A minibinder for a cyclophilin-like domain

The binder covers a surface of strands, loops and one helix edge, where charged side chains mix with aromatic rings. The target is a cyclophilin TM1367-like domain-containing protein from Thermoprotei, and the binder is a helical chain of 64 residues. All structures and binding effects here are computed predictions, not experimental findings.

Target sequence: MIVEIVIMDKEDSFLVKLDEEQASIWRNVIPFETELNVWKEEVYFSTPVELKLSKDDLVYRVVPGRVYYWPPGKAMCLFYGLTEAYTPVAPIGQYVGPLTSLRTVESGDKAIVKEHCIYDKYADIVQGLEQRGYLVGTPLSDGTRIIVASKNIGRYRLSFNIYVEDYGYHIESDELLPYLGDYNSIRILHYLKELLKDSRLLRADVSEENSIVITSGINKEDLWNAIEELEQYYPILIKILWNI

Starting binder: SKKMRKKLRRKAIYIYQQWRNGKKEEARRMVKELIRKYPGYRERLLRIMAFFFDTPEEFKDLLR

Modelled complex:
Amino acid sequence: MIVEIVIMDKEDSFLVKLDEEQASIWRNVIPFETELNVWKEEVYFSTPVELKLSKDDLVYRVVPGRVYYWPPGKAMCLFYGLTEAYTPVAPIGQYVGPLTSLRTVESGDKAIVKEHCIYDKYADIVQGLEQRGYLVGTPLSDGTRIIVASKNIGRYRLSFNIYVEDYGYHIESDELLPYLGDYNSIRILHYLKELLKDSRLLRADVSEENSIVITSGINKEDLWNAIEELEQYYPILIKILWNI
Amino acid sequence: SKKMRKKLRRKAIYIYQQWRNGKKEEARRMVKELIRKYPGYRERLLRIMAFFFDTPEEFKDLLR
Repeated sequence: MIVEIVIMDKEDSFLVKLDEEQASIWRNVIPFETELNVWKEEVYFSTPVELKLSKDDLVYRVVPGRVYYWPPGKAMCLFYGLTEAYTPVAPIGQYVGPLTSLRTVESGDKAIVKEHCIYDKYADIVQGLEQRGYLVGTPLSDGTRIIVASKNIGRYRLSFNIYVEDYGYHIESDELLPYLGDYNSIRILHYLKELLKDSRLLRADVSEENSIVITSGINKEDLWNAIEELEQYYPILIKILWNI
Repeated sequence: SKKMRKKLRRKAIYIYQQWRNGKKEEARRMVKELIRKYPGYRERLLRIMAFFFDTPEEFKDLLR
């Protein structure tokens, strides 16, 4: 079961794949209205769900991209950066797509939490990504349905957006690093360009949000080749970035 | 608009991918057509595409 958190005023939405044991509990209370809160690199909100948890269900250390329940607030918590839980939390699901999408959330944003339905126009692409082991969905981005996907490759989380265009597709990865326009950001960006020099489909880019990202602008027939190249290069790029 | 800028950026990136994959005359045509259709975005589009080129001479070849 995928839950969609919709900020109606912004026409943005965010997706959580619930762990299998959670689906029936949450389906009983969805849809519901809530208000989003931001604390450091975490989005959280109150829910009408009261989970019965033991000490063995609770953890202090959270993983970016994992989704948790915070018992004191009856809250769903989405961690997208280096943050520790205030008090112990229980894992309940996984975020679907690039974590940087959560940076658009502001404290006080009013939201509706509902069951996510795949946009039927994108059903074939969604199925193809699912067959390749991705968590996939079709959230809103500024009023437009897009495709988002994520999966763990070893210890790394690969995630990206796919935009459907008249010429084909545009793929954009999650942020690799902030682009600051300083010596170090520029040097790293040039190094990534060198690592990708032999790639036919991928390029190092700086997004409108000043993130160093990997992008691909392609014809329809190149979609799966581009996904395959991204899976091949991403662990290499991340491993190198972590050793610089 | 912010939405239009992002859409035009994605198109510019697609044009560069055509150029890099050897479709140079098609890329030149698409650049001219894109700038003609959206003249207010000319400098932004050129800046975005120039980012991918190693030398000014290669970039000027696209604009011929």

Substitutions are always in the binder. Each mutant is built on and compared with the template, the best design so far.

Mutant 1. In helix 1, R10 lies against target Y163 and H170, forms a salt bridge with E165 and hydrogen-bonds through its backbone to Y167. Binder Y16 rests on target R203. True or false: R10L/Y16R would cost the binder some of its binding?

Prediction: True, much is lost, and no reliable bound structure emerges. Leucine cannot keep the salt bridge, and arginine at 16 may repel target R203. Either could be responsible.

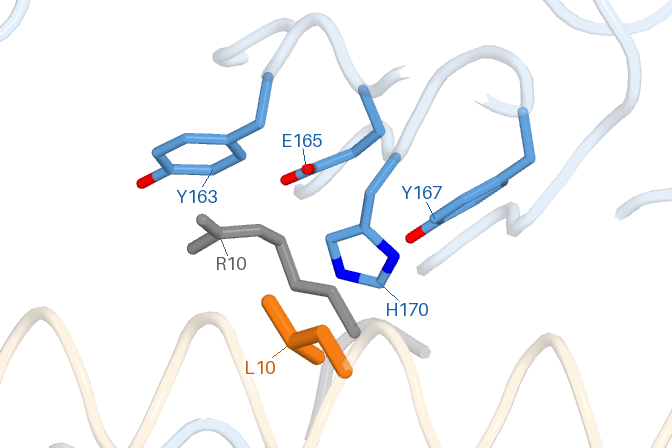
R10L beside target Y163, E165, Y167 and H170, with the old side chain gray, the new one orange and target residues blue. Each close-up shows one of several predicted models, with close polar atoms joined by dashes; some don't hold up in repeat predictions, and the text doesn't count them.

Mutant 2. In helix 3, R44 grazes target E208 and F51 packs against target K193. Does R44K/F51L damage binding?

Prediction: It does, severely, leaving the binder's placement uncertain. Lysine preserves the charge, so losing the broad phenylalanine ring is a plausible cause, though neither substitution is tested alone.

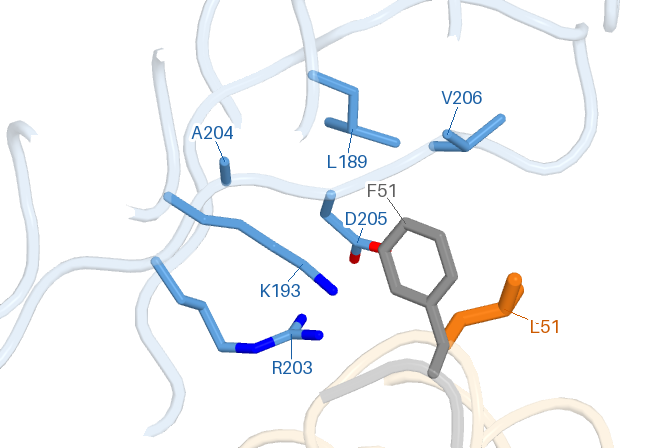
F51L near target L189, K193, D205 and V206.

Mutant 3. In helix 1, K7 pairs with target E165. R9 pairs with target D205, hydrogen-bonds to the V206 backbone and leans on E208. Would binding be better or worse after K7S/R9N?

Prediction: Much worse, with no dependable binding mode. Two short, neutral side chains probably cannot replace long, positive ones reaching toward acidic partners.

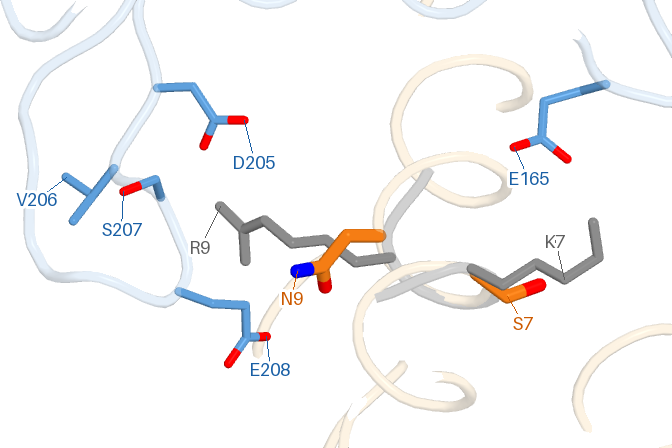
K7S/R9N with target E165, D205, V206 and E208.

Mutant 4. In helix 1, K3 hydrogen-bonds to target T144 and the D142 backbone, while I13 touches target H170. What is the expected outcome of K3H/I13M?

Prediction: Likely comparable to the template. H3 only brushes its former partners, and M13 reaches target R203 as well as H170. Binder R9 trades its salt bridge with target D205 for one with E208. Gains may offset losses, and the template stays.

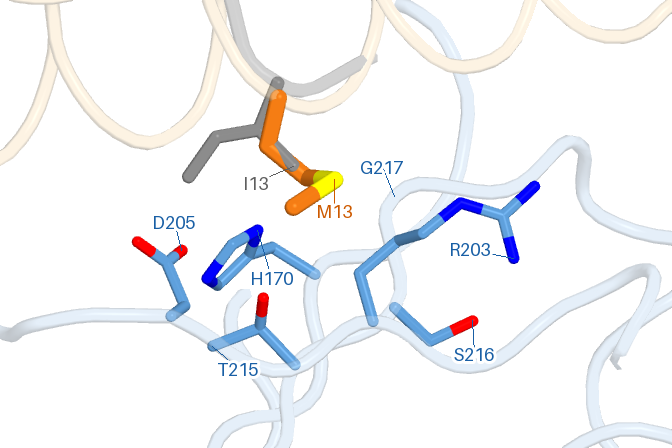
I13M among target H170, R203, D205 and T215.

Mutant 5. Further along helix 1, Y14 packs against target Y167 and I218 and hydrogen-bonds to N219, while R9 holds target D205, V206 and E208. True or false: R9E/Y14R would weaken binding?

Prediction: True, and greatly; the complex is no longer modelled with confidence. Glutamate at 9 would face like charges, while arginine at 14 may suit the largely nonpolar patch poorly.

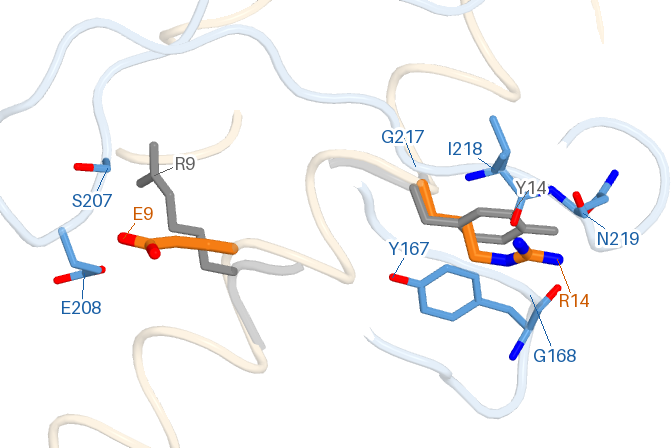
R9E/Y14R with target Y167, E208, I218 and N219.

Mutant 6. Y14 sits against target Y167, I218 and N219, and the binder's loop residue K23 skims that same N219. Is Y14L/K23Y harmful to binding?

Prediction: It is; binding suffers heavily, and no clear docking position remains. Leucine has neither ring nor hydroxyl, so hydrophobicity alone may be insufficient at 14, although K23Y could contribute.

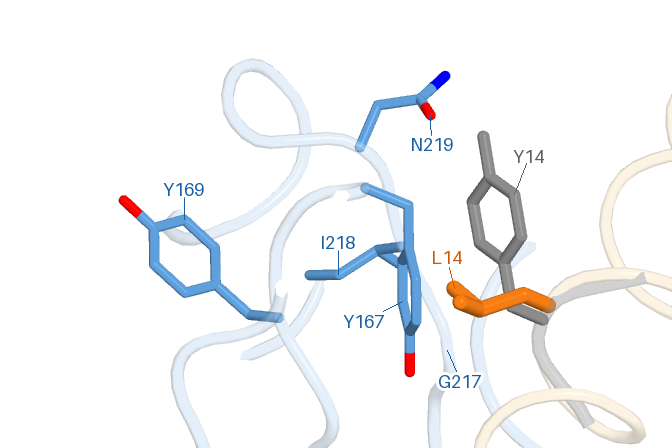
Y14L beside target Y167, I218 and N219.

Mutant 7. I13 contacts target H170, whereas I35, in helix 2, has no lasting contact with the target. Would the binder fare better or worse with I13V/I35M?

Prediction: Better, and this becomes the template. V13 still touches target H170, and M35 stays off the interface. New salt bridges join binder K2 to target E209, and binder R5 and R9 to target E208. The smaller valine may let helix 1 settle differently, but the credit belongs to the pair.

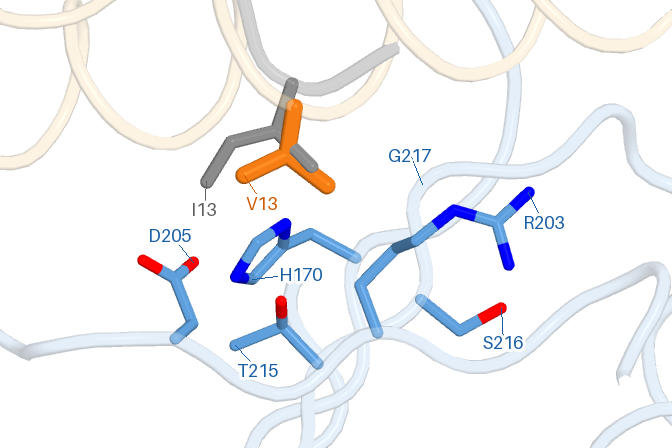
I13V among target H170, R203, D205 and T215.

Mutant 8. At the start of helix 1, K2 now pairs with target E209, and R10 retains target Y163, E165, Y167 and H170. How is K2R/R10M expected to compare with the template?

Prediction: Likely similar, so it is not kept. R2 leaves target E209 and hardly touches D12 and D142. M10 keeps all four partners without the salt bridge, and binder K6 gains target Y163 and E172. Position 10 apparently can manage without a charge.

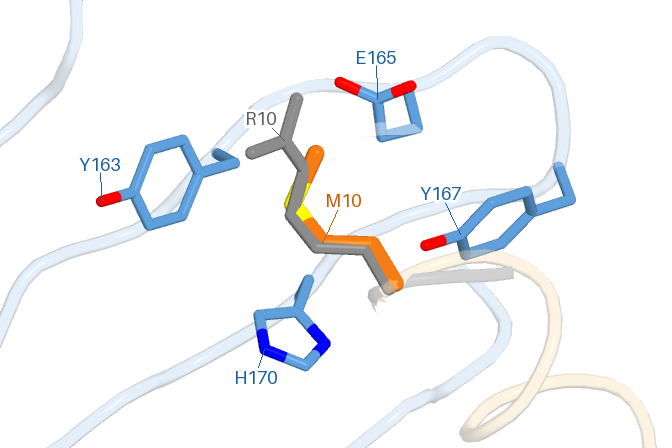
R10M beside target Y163, E165, Y167 and H170.

Mutant 9. Y14 engages target Y167, I218 and N219, while F52 in helix 3 lies against target D205. True or false: Y14M/F52R would sacrifice some binding?

Prediction: True, a great deal, with no trustworthy arrangement of the two chains. Methionine may be a poor stand-in for the tyrosine ring, and arginine at 52 could be repelled by nearby target R203.

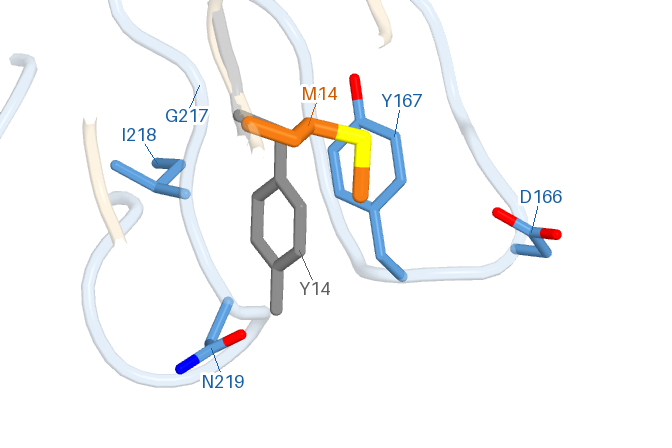
Y14M near target Y167, I218 and N219.

Mutant 10. In helix 1, K6 touches target E208 and pairs with E209, while K7 pairs with target E165. Does K6E/K7A impair binding?

Prediction: It does, sharply, and the binder's position is unresolved. Removing two positive charges and adding a negative one probably spoils the match with these glutamates.

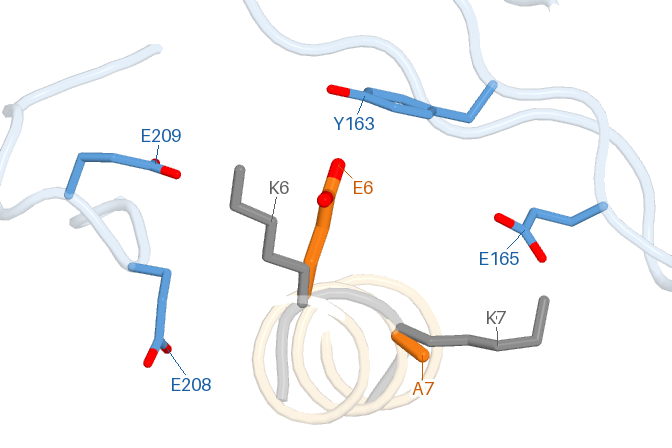
K6E/K7A facing target Y163, E165, E208 and E209.

Mutant 11. R10 spans target Y163, E165, Y167 and H170, and F52 rests on target D205. Is binding better or worse after R10V/F52H?

Prediction: Neither; it should be similar, and the template stands. V10 touches only target E165 and H170, while H52 packs against and hydrogen-bonds to target R203. With both valine and methionine tolerated at 10, Y16R becomes the likelier culprit in mutant 1.

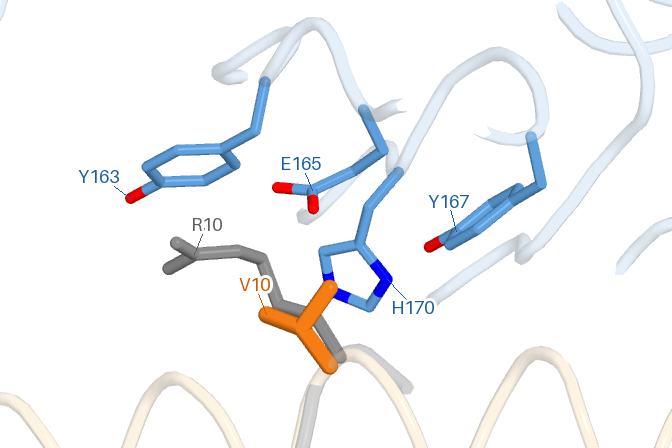
R10V beside target Y163, E165, Y167 and H170.

Mutant 12. R9 now hydrogen-bonds to the target V206 backbone, touches S207 and pairs with E208. R20, late in helix 1, hydrogen-bonds to the target K197 backbone and lies against the like-charged R203. What outcome is expected for R9L/R20G?

Prediction: Likely far weaker than the template, with no convincing complex. Leucine cannot make arginine's polar contacts, and glycine may both remove an anchor and loosen the helix.

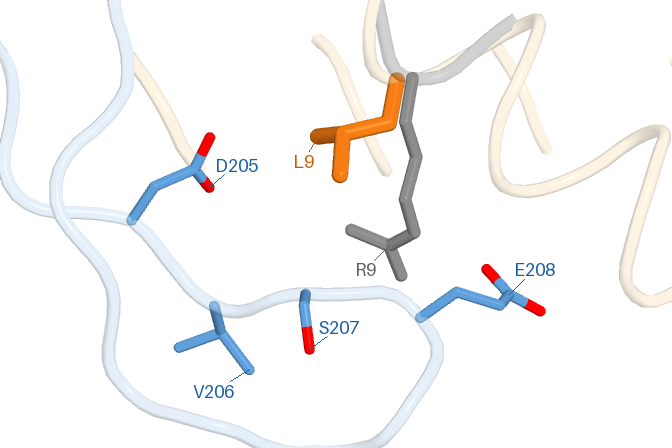
R9L near target D205, V206, S207 and E208.

Mutant 13. In helix 1, K11 pairs with target D166 and touches Y167. Q17 hydrogen-bonds to the target L201 backbone and contacts R203 and G217. True or false: K11Q/Q17L would reduce binding?

Prediction: False; binding is retained at about the same level, and the template is unchanged. Q11 keeps target Y167 and hydrogen-bonds to E165, while L17 nestles against target S216 and G217. These contacts may compensate for the lost ones.

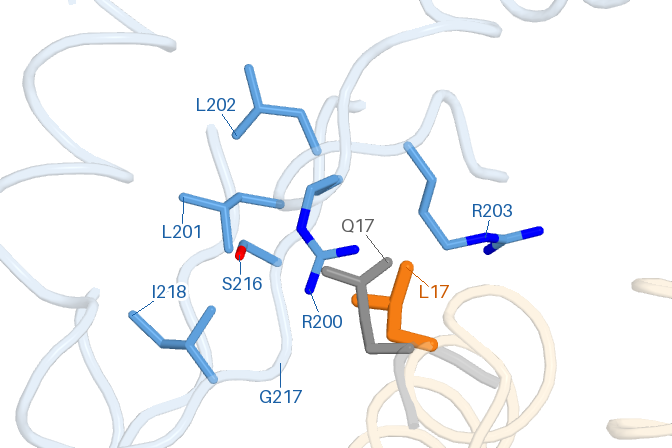
Q17L among target L201, R203, S216 and G217.

Mutant 14. N21, at the end of helix 1, only grazes target R200, and V31 in helix 2 makes no steady target contact. Does N21D/V31A hurt binding?

Prediction: It doesn't; binding improves greatly, giving a new template. D21 forms a salt bridge with target R200, binder Q17 hydrogen-bonds to that residue's backbone, and binder Y14 adds packing with target N219. The new charge pair is the likeliest reason, though A31, still away from the target, could act through the fold.

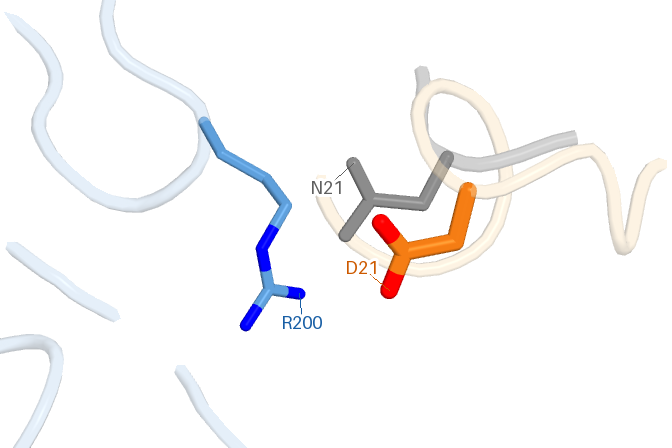
N21D beside target R200.

Mutant 15. Y38 lies in a binder loop with no persistent target contact, and R44 now pairs with target E208. Would the binder hold the target more or less tightly after Y38H/R44F?

Prediction: Much less tightly, so the template is kept. H38 remains off the interface, and F44 scarcely reaches target E208. Hydrogen bonds from binder K3 to target T144 and from the binder F51 backbone to target K193 also vanish. The lost salt bridge may be responsible, but an effect of Y38H on the fold is possible.

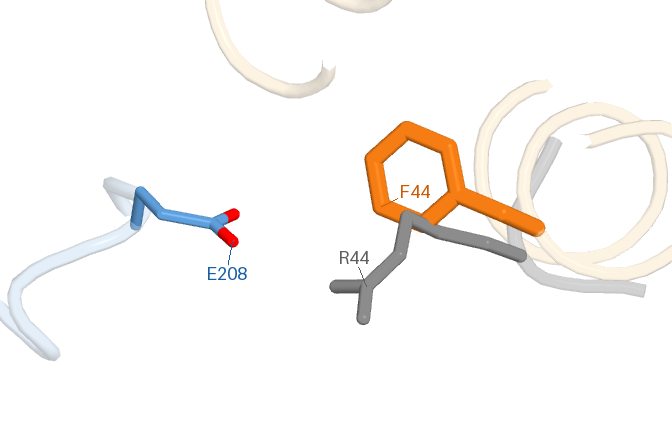
R44F beside target E208.

The best design carries I13V/N21D/V31A/I35M and is predicted to bind far better than the starting binder.

Final binder: SKKMRKKLRRKAVYIYQQWRDGKKEEARRMAKELMRKYPGYRERLLRIMAFFFDTPEEFKDLLR

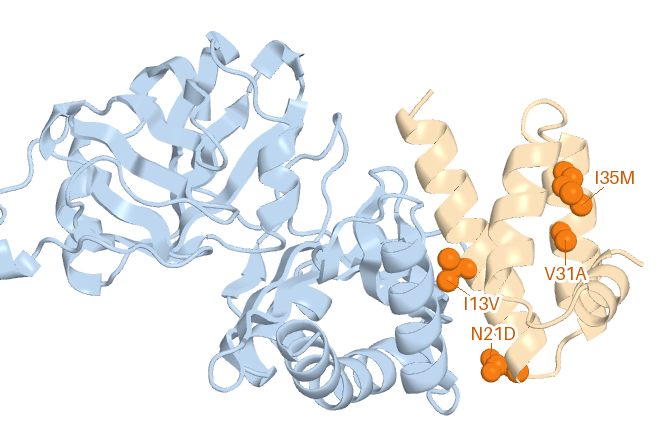
The final complex, with the target pale blue, the binder pale orange and side chains that differ from the start as orange spheres.

The predictions favor a binder whose first helix matches the target's charges: positive side chains at 6, 7 and 9, supported by R44 from helix 3, facing target E165, E208 and E209, and aspartate at 21 facing target R200. They also favor tyrosine at 14 against target Y167 and I218, a modest hydrophobic residue at 13 against target H170, and rings at 16, 51 and 52 along target K193, R203 and D205. Binder positions 2, 3, 10, 11 and 17 appear more forgiving.

The changes to avoid are replacing binder R9 or Y14, stripping positive charge from beside the target's glutamates, introducing arginine at 16 or 52, and shrinking F51 or R20. Because every mutant carries two substitutions, these preferences for individual positions remain inferences.